# Mutations in a nanobody designed against a bacterial cold shock-like protein

The target is a bacterial cold shock-like protein: MLDVLTKQTKSNHMMTGTIKTLTDKGYGFIAREGEAKDLFFHSKELVDVTFEELKIGDVVSFELVQSEKGPAATQVSRA

The starting nanobody, numbered sequentially along its chain, is: DVQLVESGGGSVQAGGSLRLSCAASGKGFYLDIMGWFRQAPGKEREGVAAGIFSRGRTYYADSVKGRFTVSLDNAENTVYLQMNSLKPEDTALYYCAAKVILVYGGEVTSEEWYWGQGTQVTVSS

Co-folded model of the target and the binder:
Amino acid sequence: MLDVLTKQTKSNHMMTGTIKTLTDKGYGFIAREGEAKDLFFHSKELVDVTFEELKIGDVVSFELVQSEKGPAATQVSRA
Amino acid sequence: DVQLVESGGGSVQAGGSLRLSCAASGKGFYLDIMGWFRQAPGKEREGVAAGIFSRGRTYYADSVKGRFTVSLDNAENTVYLQMNSLKPEDTALYYCAAKVILVYGGEVTSEEWYWGQGTQVTVSS
């Protein structure tokens, strides 16, 4: 019961994309299917993975948020 | 805009300890590097210690290795400098500095260094 609810909750709030850009300054961009603009993420938003472990082409799971900084990914983890 | 505020400076006798802190505040920013520089009267500003937020790496000037410890608090956008075994030669104005990434509209618009006003450290014999 709890495991099923947890998975459903994650699935309903999480999006998927591919690491497109990684900079040596601790940020990068995620490509999303059907979106022309790549999505910014900062290394502080990573969950259960370090920035050094990420590679271009990795599939990631994340939440899209809108803030005063514009759109960005949070809760970014490997899919 | 982004502001850096140092605290923790003061006067101590040789062999004493001080802890400096510096917090970055503002909107639309992330941090790459944060660290400490110092300038003694009549001397050039020199790097003391720094840390990289994304990699957890730290760097020290040779003159402070083993005595000073820099640490980062990513959640609070803060850098600390623990200064032990202080010497008169450590007397200087200590500046916090940060390499700041500005973000607007989901885009990086700037990657520049920002500086605090400095906090005085005086070590007497």
């Amino acid at each position: 019961m709890l495991d099923v609810l947890t998975k459903q909750t994650k699935s309903n709030h999480m999006m998927t994309g591919t690491i497109k850009t990684l900079t040596d300054k601790g940020y990068g961009f995620i490509a999303r299917e059907g979106e022309a603009k790549d999505l910014f993420f900062h290394s502080k938003e990573l969950v259960d993975v370090t920035f050094e472990e990420l590679k271009i082409g990795d599939v990631v799971s994340f939440e899209l948020v809108q803030s005063e900084k514009g759109p960005a990914a949070t809760q970014v983890s490997r899919a | 805009d982004v502001q850096l505020v140092e605290s923790g400076g003061g006067s101590v006798q040789a062999g004493g300890s001080l802890r400096l802190s510096c917090a970055a505040s503002g909107k639309g920013f992330y941090l790459d590097i944060m660290g400490w520089f110092r300038q003694a009267p009549g001397k050039e500003r020199e790097g003391v210690a720094a840390g990289i937020f994304s990699r957890g790496r730290t760097y020290y000037a040779d003159s402070v290795k083993g005595r000073f410890t820099v640490s980062l608090d990513n959640a609070e956008n803060t850098v600390y400098l623990q200064m032990n075994s202080l010497k008169p030669e450590d007397t200087a104005l200590y500046y916090c500095a940060a390499k700041v990434i500005l973000v607007y509209g989901g885009e990086v618009t700037s990657e520049e260094w920002y500086w605090g006003q400095g906090t005085q450290v005086t070590v007497s014999s």

None of these binders has been made or assayed; structures and outcomes alike are computed predictions.

## Phe29 to Leu

Binder Phe29, in CDR1, only grazes target Lys69. Leucine is predicted to be beneficial, and this mutant becomes the baseline, the running best on which mutations are made and judged. Leu29 has no persistent target contact, so the contacts leave the gain unexplained.

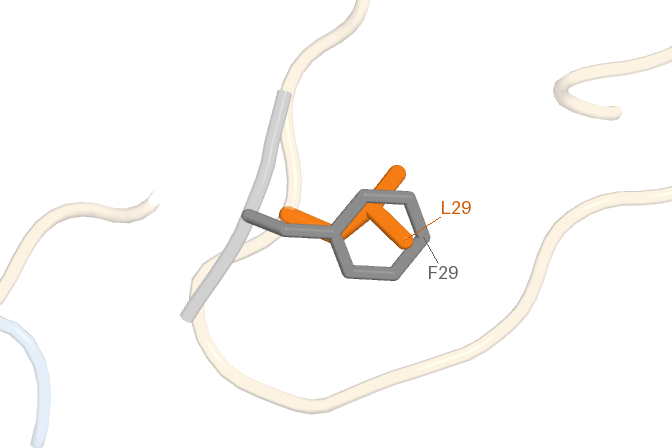
Phe29 to Leu, old side chain gray and new orange; target residues, blue in close-ups, are too distant to appear. Only one of the repeated predictions is pictured each time, with dashes for its possible hydrogen bonds; a bond that most other predictions lack is treated as absent in the text.

## Gly28 to Ala

In CDR1, Gly28 lightly brushes target Lys69. The mutation is predicted to be deleterious and is dropped. Ala28 rests against that lysine, but the small contact may not repay the loss of glycine's backbone freedom.

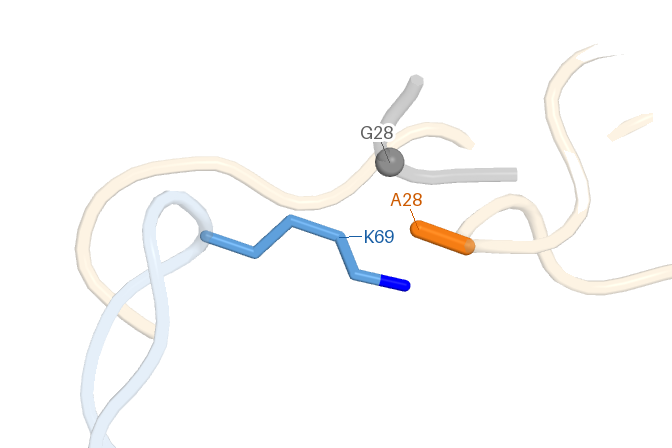
Gly28 to Ala beside target Lys69, with the old binder superposed on the new pose.

## Ser54 to Thr

Ser54 of CDR2 lies against target Phe51. Threonine is predicted to be strongly deleterious, so serine stays. The mutant has no reliably modelled pose; possibly a branch so near the backbone fits poorly beside the aromatic ring.

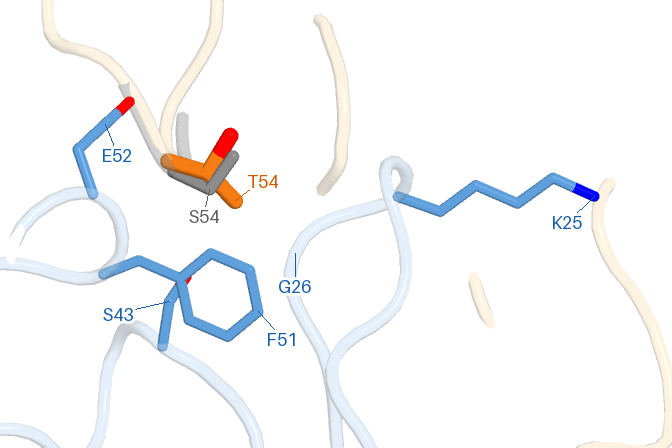
Ser54 to Thr near target Ser43, Phe51 and Glu52.

## Ser54 to Tyr

Tyrosine replaces the same serine next to target Phe51. The predicted effect is deleterious, and the baseline stands. Tyr54 contacts target Lys25, Gly26 and Phe51 and hydrogen-bonds to the Asp24 backbone, but binder Leu31 loses its backbone hydrogen bond to target His42. Accommodating the ring may displace CDR1.

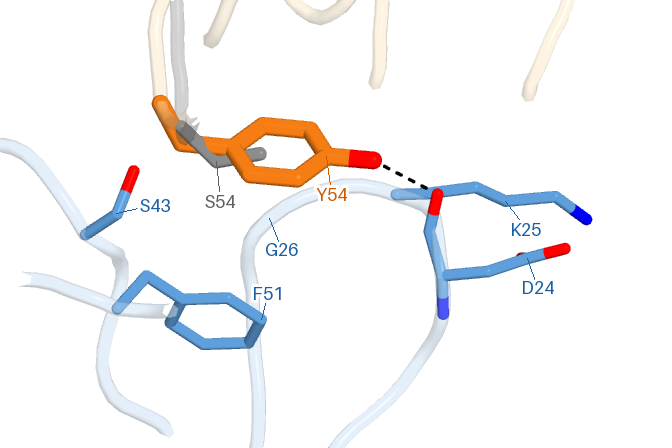
Ser54 to Tyr among target Asp24, Lys25, Gly26 and Phe51.

## Arg55 to Tyr

Arg55, also in CDR2, leans on target Glu52. Tyrosine here is predicted to be strongly deleterious and is discarded. No dependable complex emerges, perhaps because a rigid, neutral ring cannot replace a flexible, positive side chain beside the glutamate.

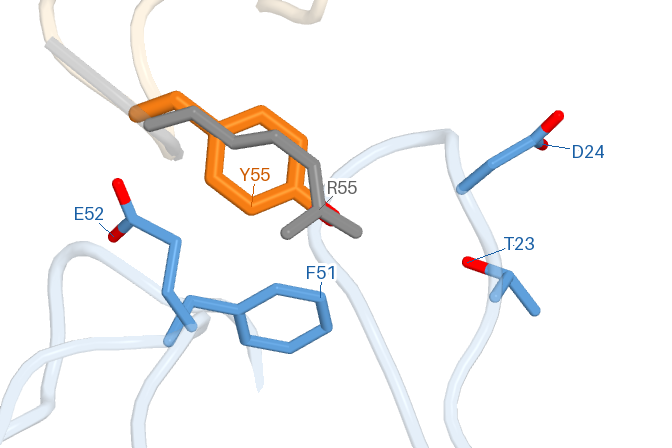
Arg55 to Tyr near target Asp24, Phe51 and Glu52.

## Gly28 to His

Binder Gly28, in marginal contact with target Lys69, becomes histidine. This is predicted to be beneficial and enters the baseline. His28 lies against target Ser67 and Lys69 and hydrogen-bonds to Glu68, suggesting that it offers reach and polarity that alanine lacks.

Elsewhere, binder Leu29 gains a backbone hydrogen bond to target Lys44, and binder Val103 gains packing against target Lys69. These additions apparently outweigh the contacts lost between binder Ile101 and target Lys25, and between binder Glu111 and target Tyr27.

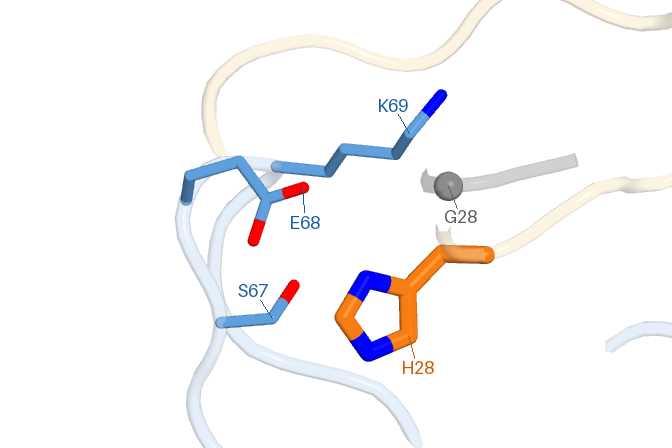
Gly28 to His beside target Ser67, Glu68 and Lys69, with the old binder superposed.

## Lys27 to Ala

Lys27 of CDR1 skims target Glu68 and Lys69. Shortening it to alanine is predicted to be neutral, leaving the baseline unchanged. Ala27 makes the same faint contacts, so the lysine's charge and length probably contribute little.

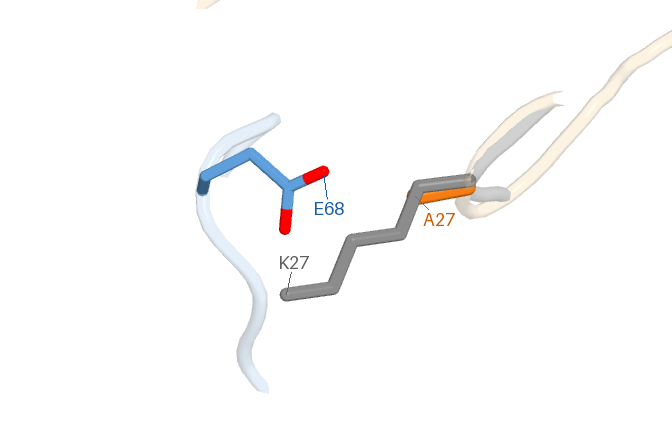
Lys27 to Ala beside target Glu68.

## Lys27 to His

Histidine replaces the same lysine at the fringe of target Glu68 and Lys69. Predicted to be deleterious, it is not kept. His27 packs against and hydrogen-bonds to target Glu68. Despite other gains, binder His28 loses its packing with target Ser67 and Lys69, and binder Leu29 its bond to target Lys44. The new contact may pull CDR1 from a better arrangement.

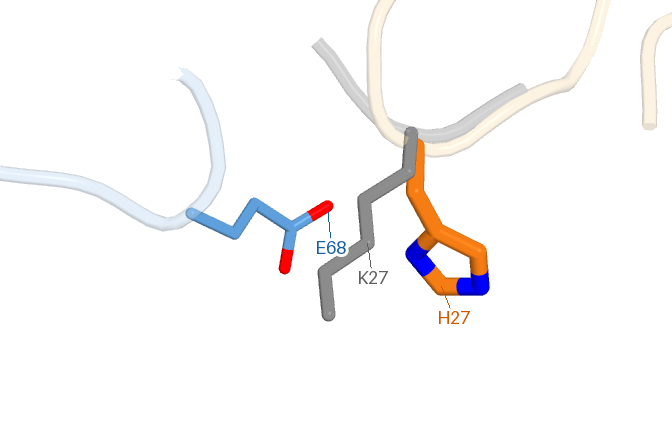
Lys27 to His beside target Glu68, with the old binder superposed.

## Asp32 to Trp

Asp32, in CDR1, sits against target Lys25. Tryptophan is predicted to be strongly deleterious and is rejected. Trp32 still touches the lysine, but the backbone hydrogen bonds from binder Leu29 and Leu31 to target Lys44 and His42 disappear. The bulky ring probably distorts the loop, and it also removes a complementary charge.

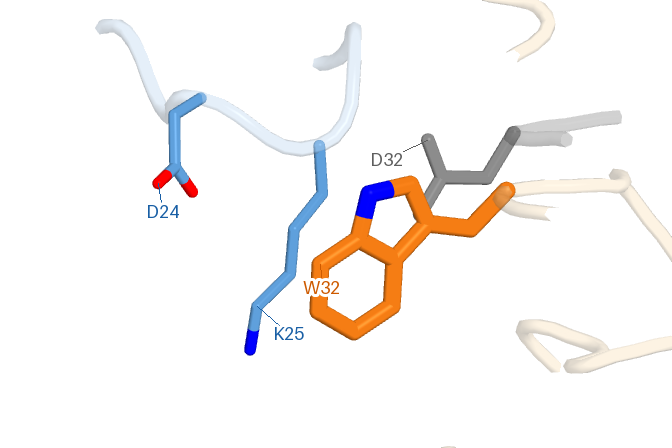
Asp32 to Trp beside target Asp24 and Lys25.

## Leu31 to Asn

Leu31 links CDR1 to target His42 through a backbone hydrogen bond. The prediction for asparagine is strongly deleterious, and leucine remains. The mutant cannot be placed on the target with confidence. Since asparagine has the same backbone groups, leucine's nonpolar side chain may be what holds them in position.

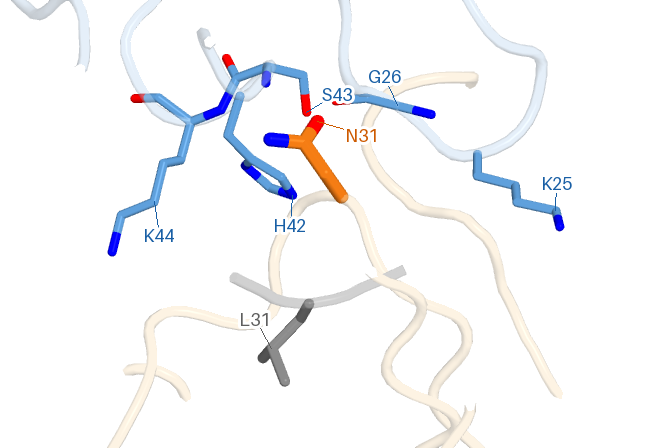
Leu31 to Asn, overlaid on the earlier pose near target His42, Ser43 and Lys44.

## Val108 to Gly

In CDR3, Val108 nestles against target Tyr27 and Phe40. Removing its side chain is predicted to be strongly deleterious, so valine is retained. No credible pose results, plausibly because glycine leaves the two aromatic rings uncovered and loosens the loop.

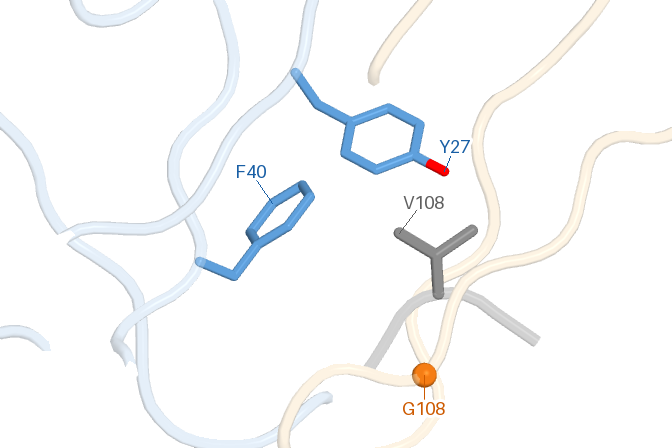
Val108 to Gly, overlaid on the earlier pose beside target Tyr27 and Phe40.

## Lys27 to Ala, Asp32 to Glu, Glu107 to Asp and Ser110 to Ala

In CDR1, Lys27 grazes target Glu68 and Lys69, and Asp32 touches target Lys25. In CDR3, Glu107 forms a salt bridge with target Lys37, while Ser110 has no lasting contact. Together the mutations are predicted to be beneficial, and all four join the baseline.

Ala27 now makes a backbone hydrogen bond to target Lys69. Glu32 and Asp107 preserve their predecessors' charges and partners, and Ala110 remains out of steady contact. No single mutation can take the credit, particularly as Ala27 alone is predicted to be neutral.

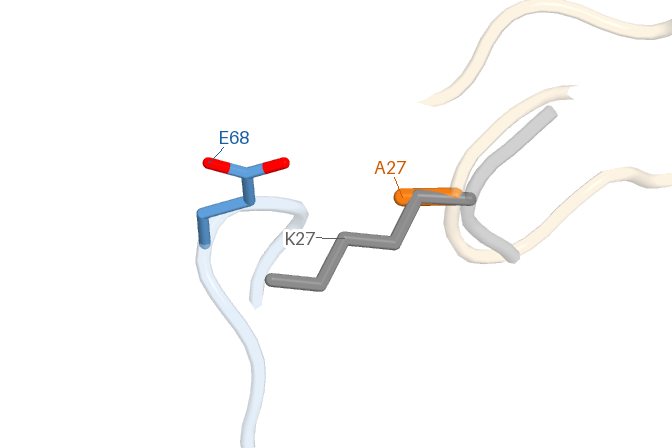
Lys27 to Ala, one of the four mutations, beside target Glu68.

## Val103 to Asp

Val103 of CDR3 contacts target Phe40 and Lys69. Aspartate is predicted to be deleterious and is set aside. Asp103 scarcely reaches the lysine, and the pose shifts. Binder Glu32 gains a salt bridge to target Lys25, but backbone hydrogen bonds to target Lys44 and Lys37 are lost. The site seems to favor nonpolar packing despite the nearby positive charge.

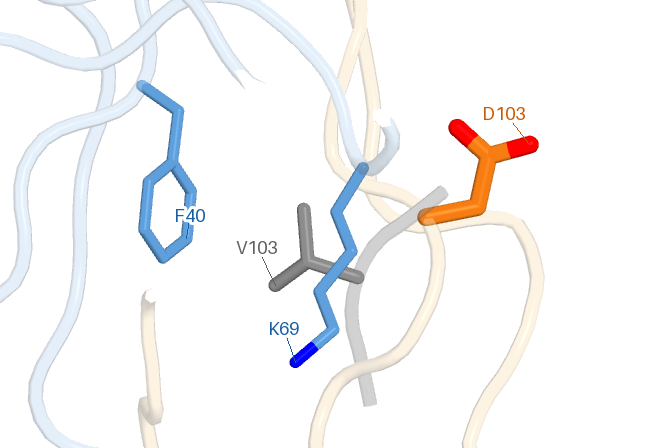
Val103 to Asp beside target Phe40 and Lys69.

## Leu31 to Ala

Binder Leu31, whose backbone bonds to target His42, is trimmed to alanine. A deleterious effect is predicted, and the baseline holds. Ala31 only brushes the histidine, and binder His28 trades target Ser67 and Lys69 for Glu68. As with asparagine, the result suggests that leucine's nonpolar bulk braces CDR1.

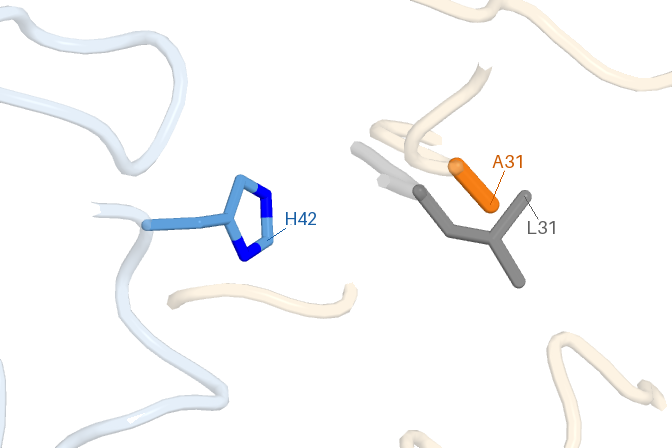
Leu31 to Ala beside target His42.

## Glu111 to Asp

Glu111, in CDR3, lies along target Lys25 and forms a salt bridge with it. The shorter acid is predicted to be neutral, so glutamate stays. Asp111 keeps both interactions, implying that charge matters more here than length.

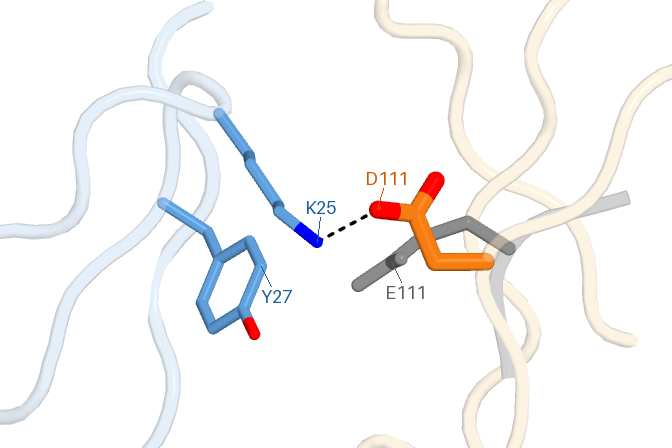
Glu111 to Asp near target Lys25 and Tyr27.

## Leu29 to Phe, Ser54 to Asn, Asp107 to Ser and Glu111 to Phe

On the binder, Leu29 makes a backbone hydrogen bond to target Lys44, Ser54 touches target Phe51, and Asp107 and Glu111 pair with target Lys37 and Lys25. The combination is predicted to be strongly deleterious, and none of it is kept. Its pose is uncertain. Removing two salt bridges is a plausible cause, although the four effects cannot be separated.

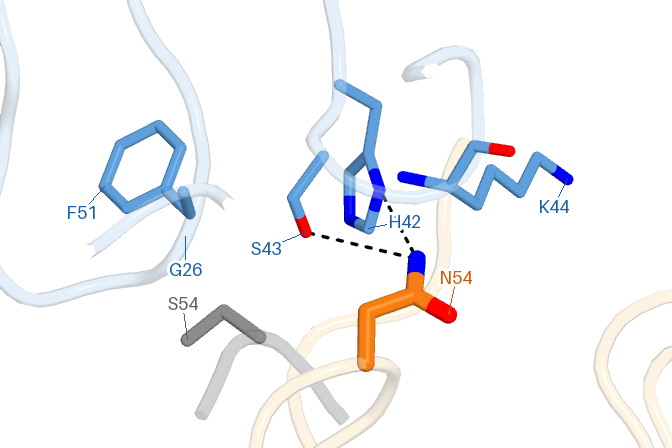
Ser54 to Asn, one of the four mutations, near target His42, Ser43 and Phe51.

## Leu29 to Pro, Glu32 to Tyr, Ser54 to Thr and Gly106 to Leu

Binder Leu29 and Gly106 make backbone hydrogen bonds to target Lys44 and Lys69, while binder Glu32 and Ser54 meet target Lys25 and Phe51. This set is predicted to be strongly deleterious, leaving the baseline intact. No trustworthy pose is found. Thr54, already damaging alone on an earlier baseline, could suffice, though proline and the loss of glycine may also strain the loops.

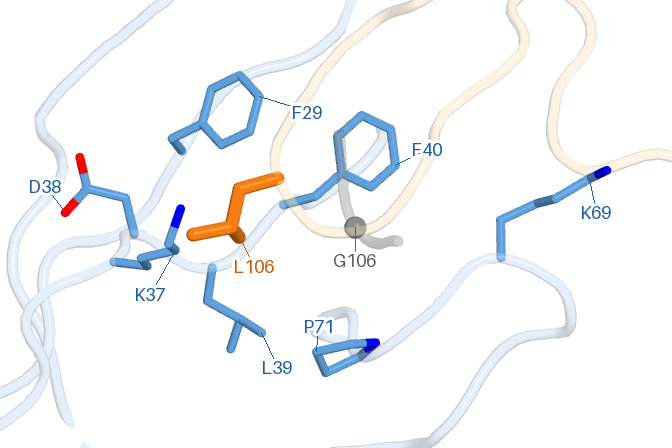
Gly106 to Leu, one of the four mutations, near target Lys37, Phe40, Lys69 and Pro71.

## Gly106 to Ser

Gly106 of CDR3 bonds backbone to backbone with target Lys69. Serine is predicted to be deleterious, and glycine is retained. Ser106 instead hydrogen-bonds to the backbones of target Asp38, Phe40 and Pro71 and rests on that proline. Binder Val103 loses its packing with target Lys69, and binder Gly105 its bond to target Lys37, suggesting that even a small side chain unseats the loop.

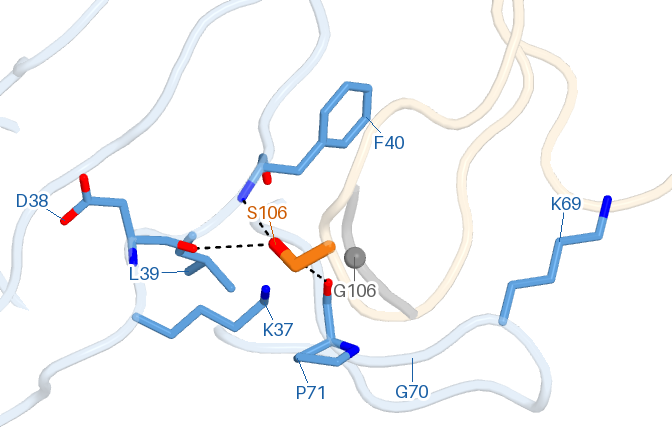
Gly106 to Ser among target Asp38, Phe40, Lys69 and Pro71.

## The resulting design and the target's preferences

The best design carries Lys27 to Ala, Gly28 to His, Phe29 to Leu, Asp32 to Glu, Glu107 to Asp and Ser110 to Ala. Together these are predicted to be strongly beneficial relative to the start, and the interface is modelled with confidence.

Its sequence is: DVQLVESGGGSVQAGGSLRLSCAASGAHLYLEIMGWFRQAPGKEREGVAAGIFSRGRTYYADSVKGRFTVSLDNAENTVYLQMNSLKPEDTALYYCAAKVILVYGGDVTAEEWYWGQGTQVTVSS

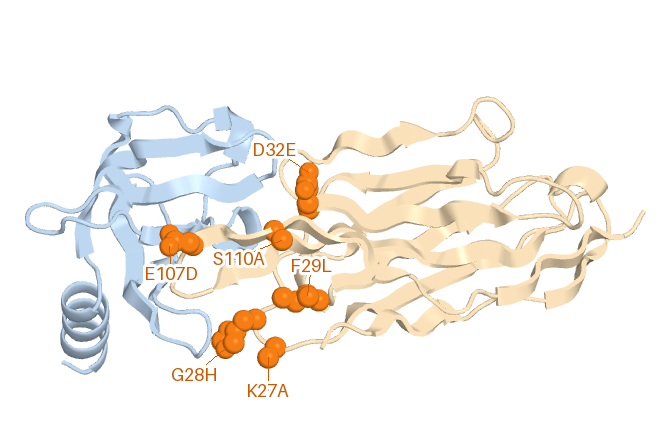
The final complex, target pale blue and binder pale orange, with mutated side chains as orange spheres.

The predictions favor nonpolar cover for target Tyr27 and Phe40, supplied by binder Ile101, Val103, Val108 and the ring of Tyr30, although only the valines are probed by mutation. Around this patch they favor complementary charges: acids at binder positions 32 and 111 for target Lys25, an acid at 107 for target Lys37, and arginine at 55 beside target Glu52.

In CDR1, the preferred residues are histidine at 28 and leucine at 29 and 31, with the loop's backbone bonding to target His42, Lys44 and Lys69. Small residues suit binder positions 54 and 106, serine and glycine respectively. The predictions disfavor enlarging those two, placing tryptophan at 32, or removing nonpolar bulk at 31, 103 or 108. Added contacts seldom appear to pay when they cost existing backbone hydrogen bonds.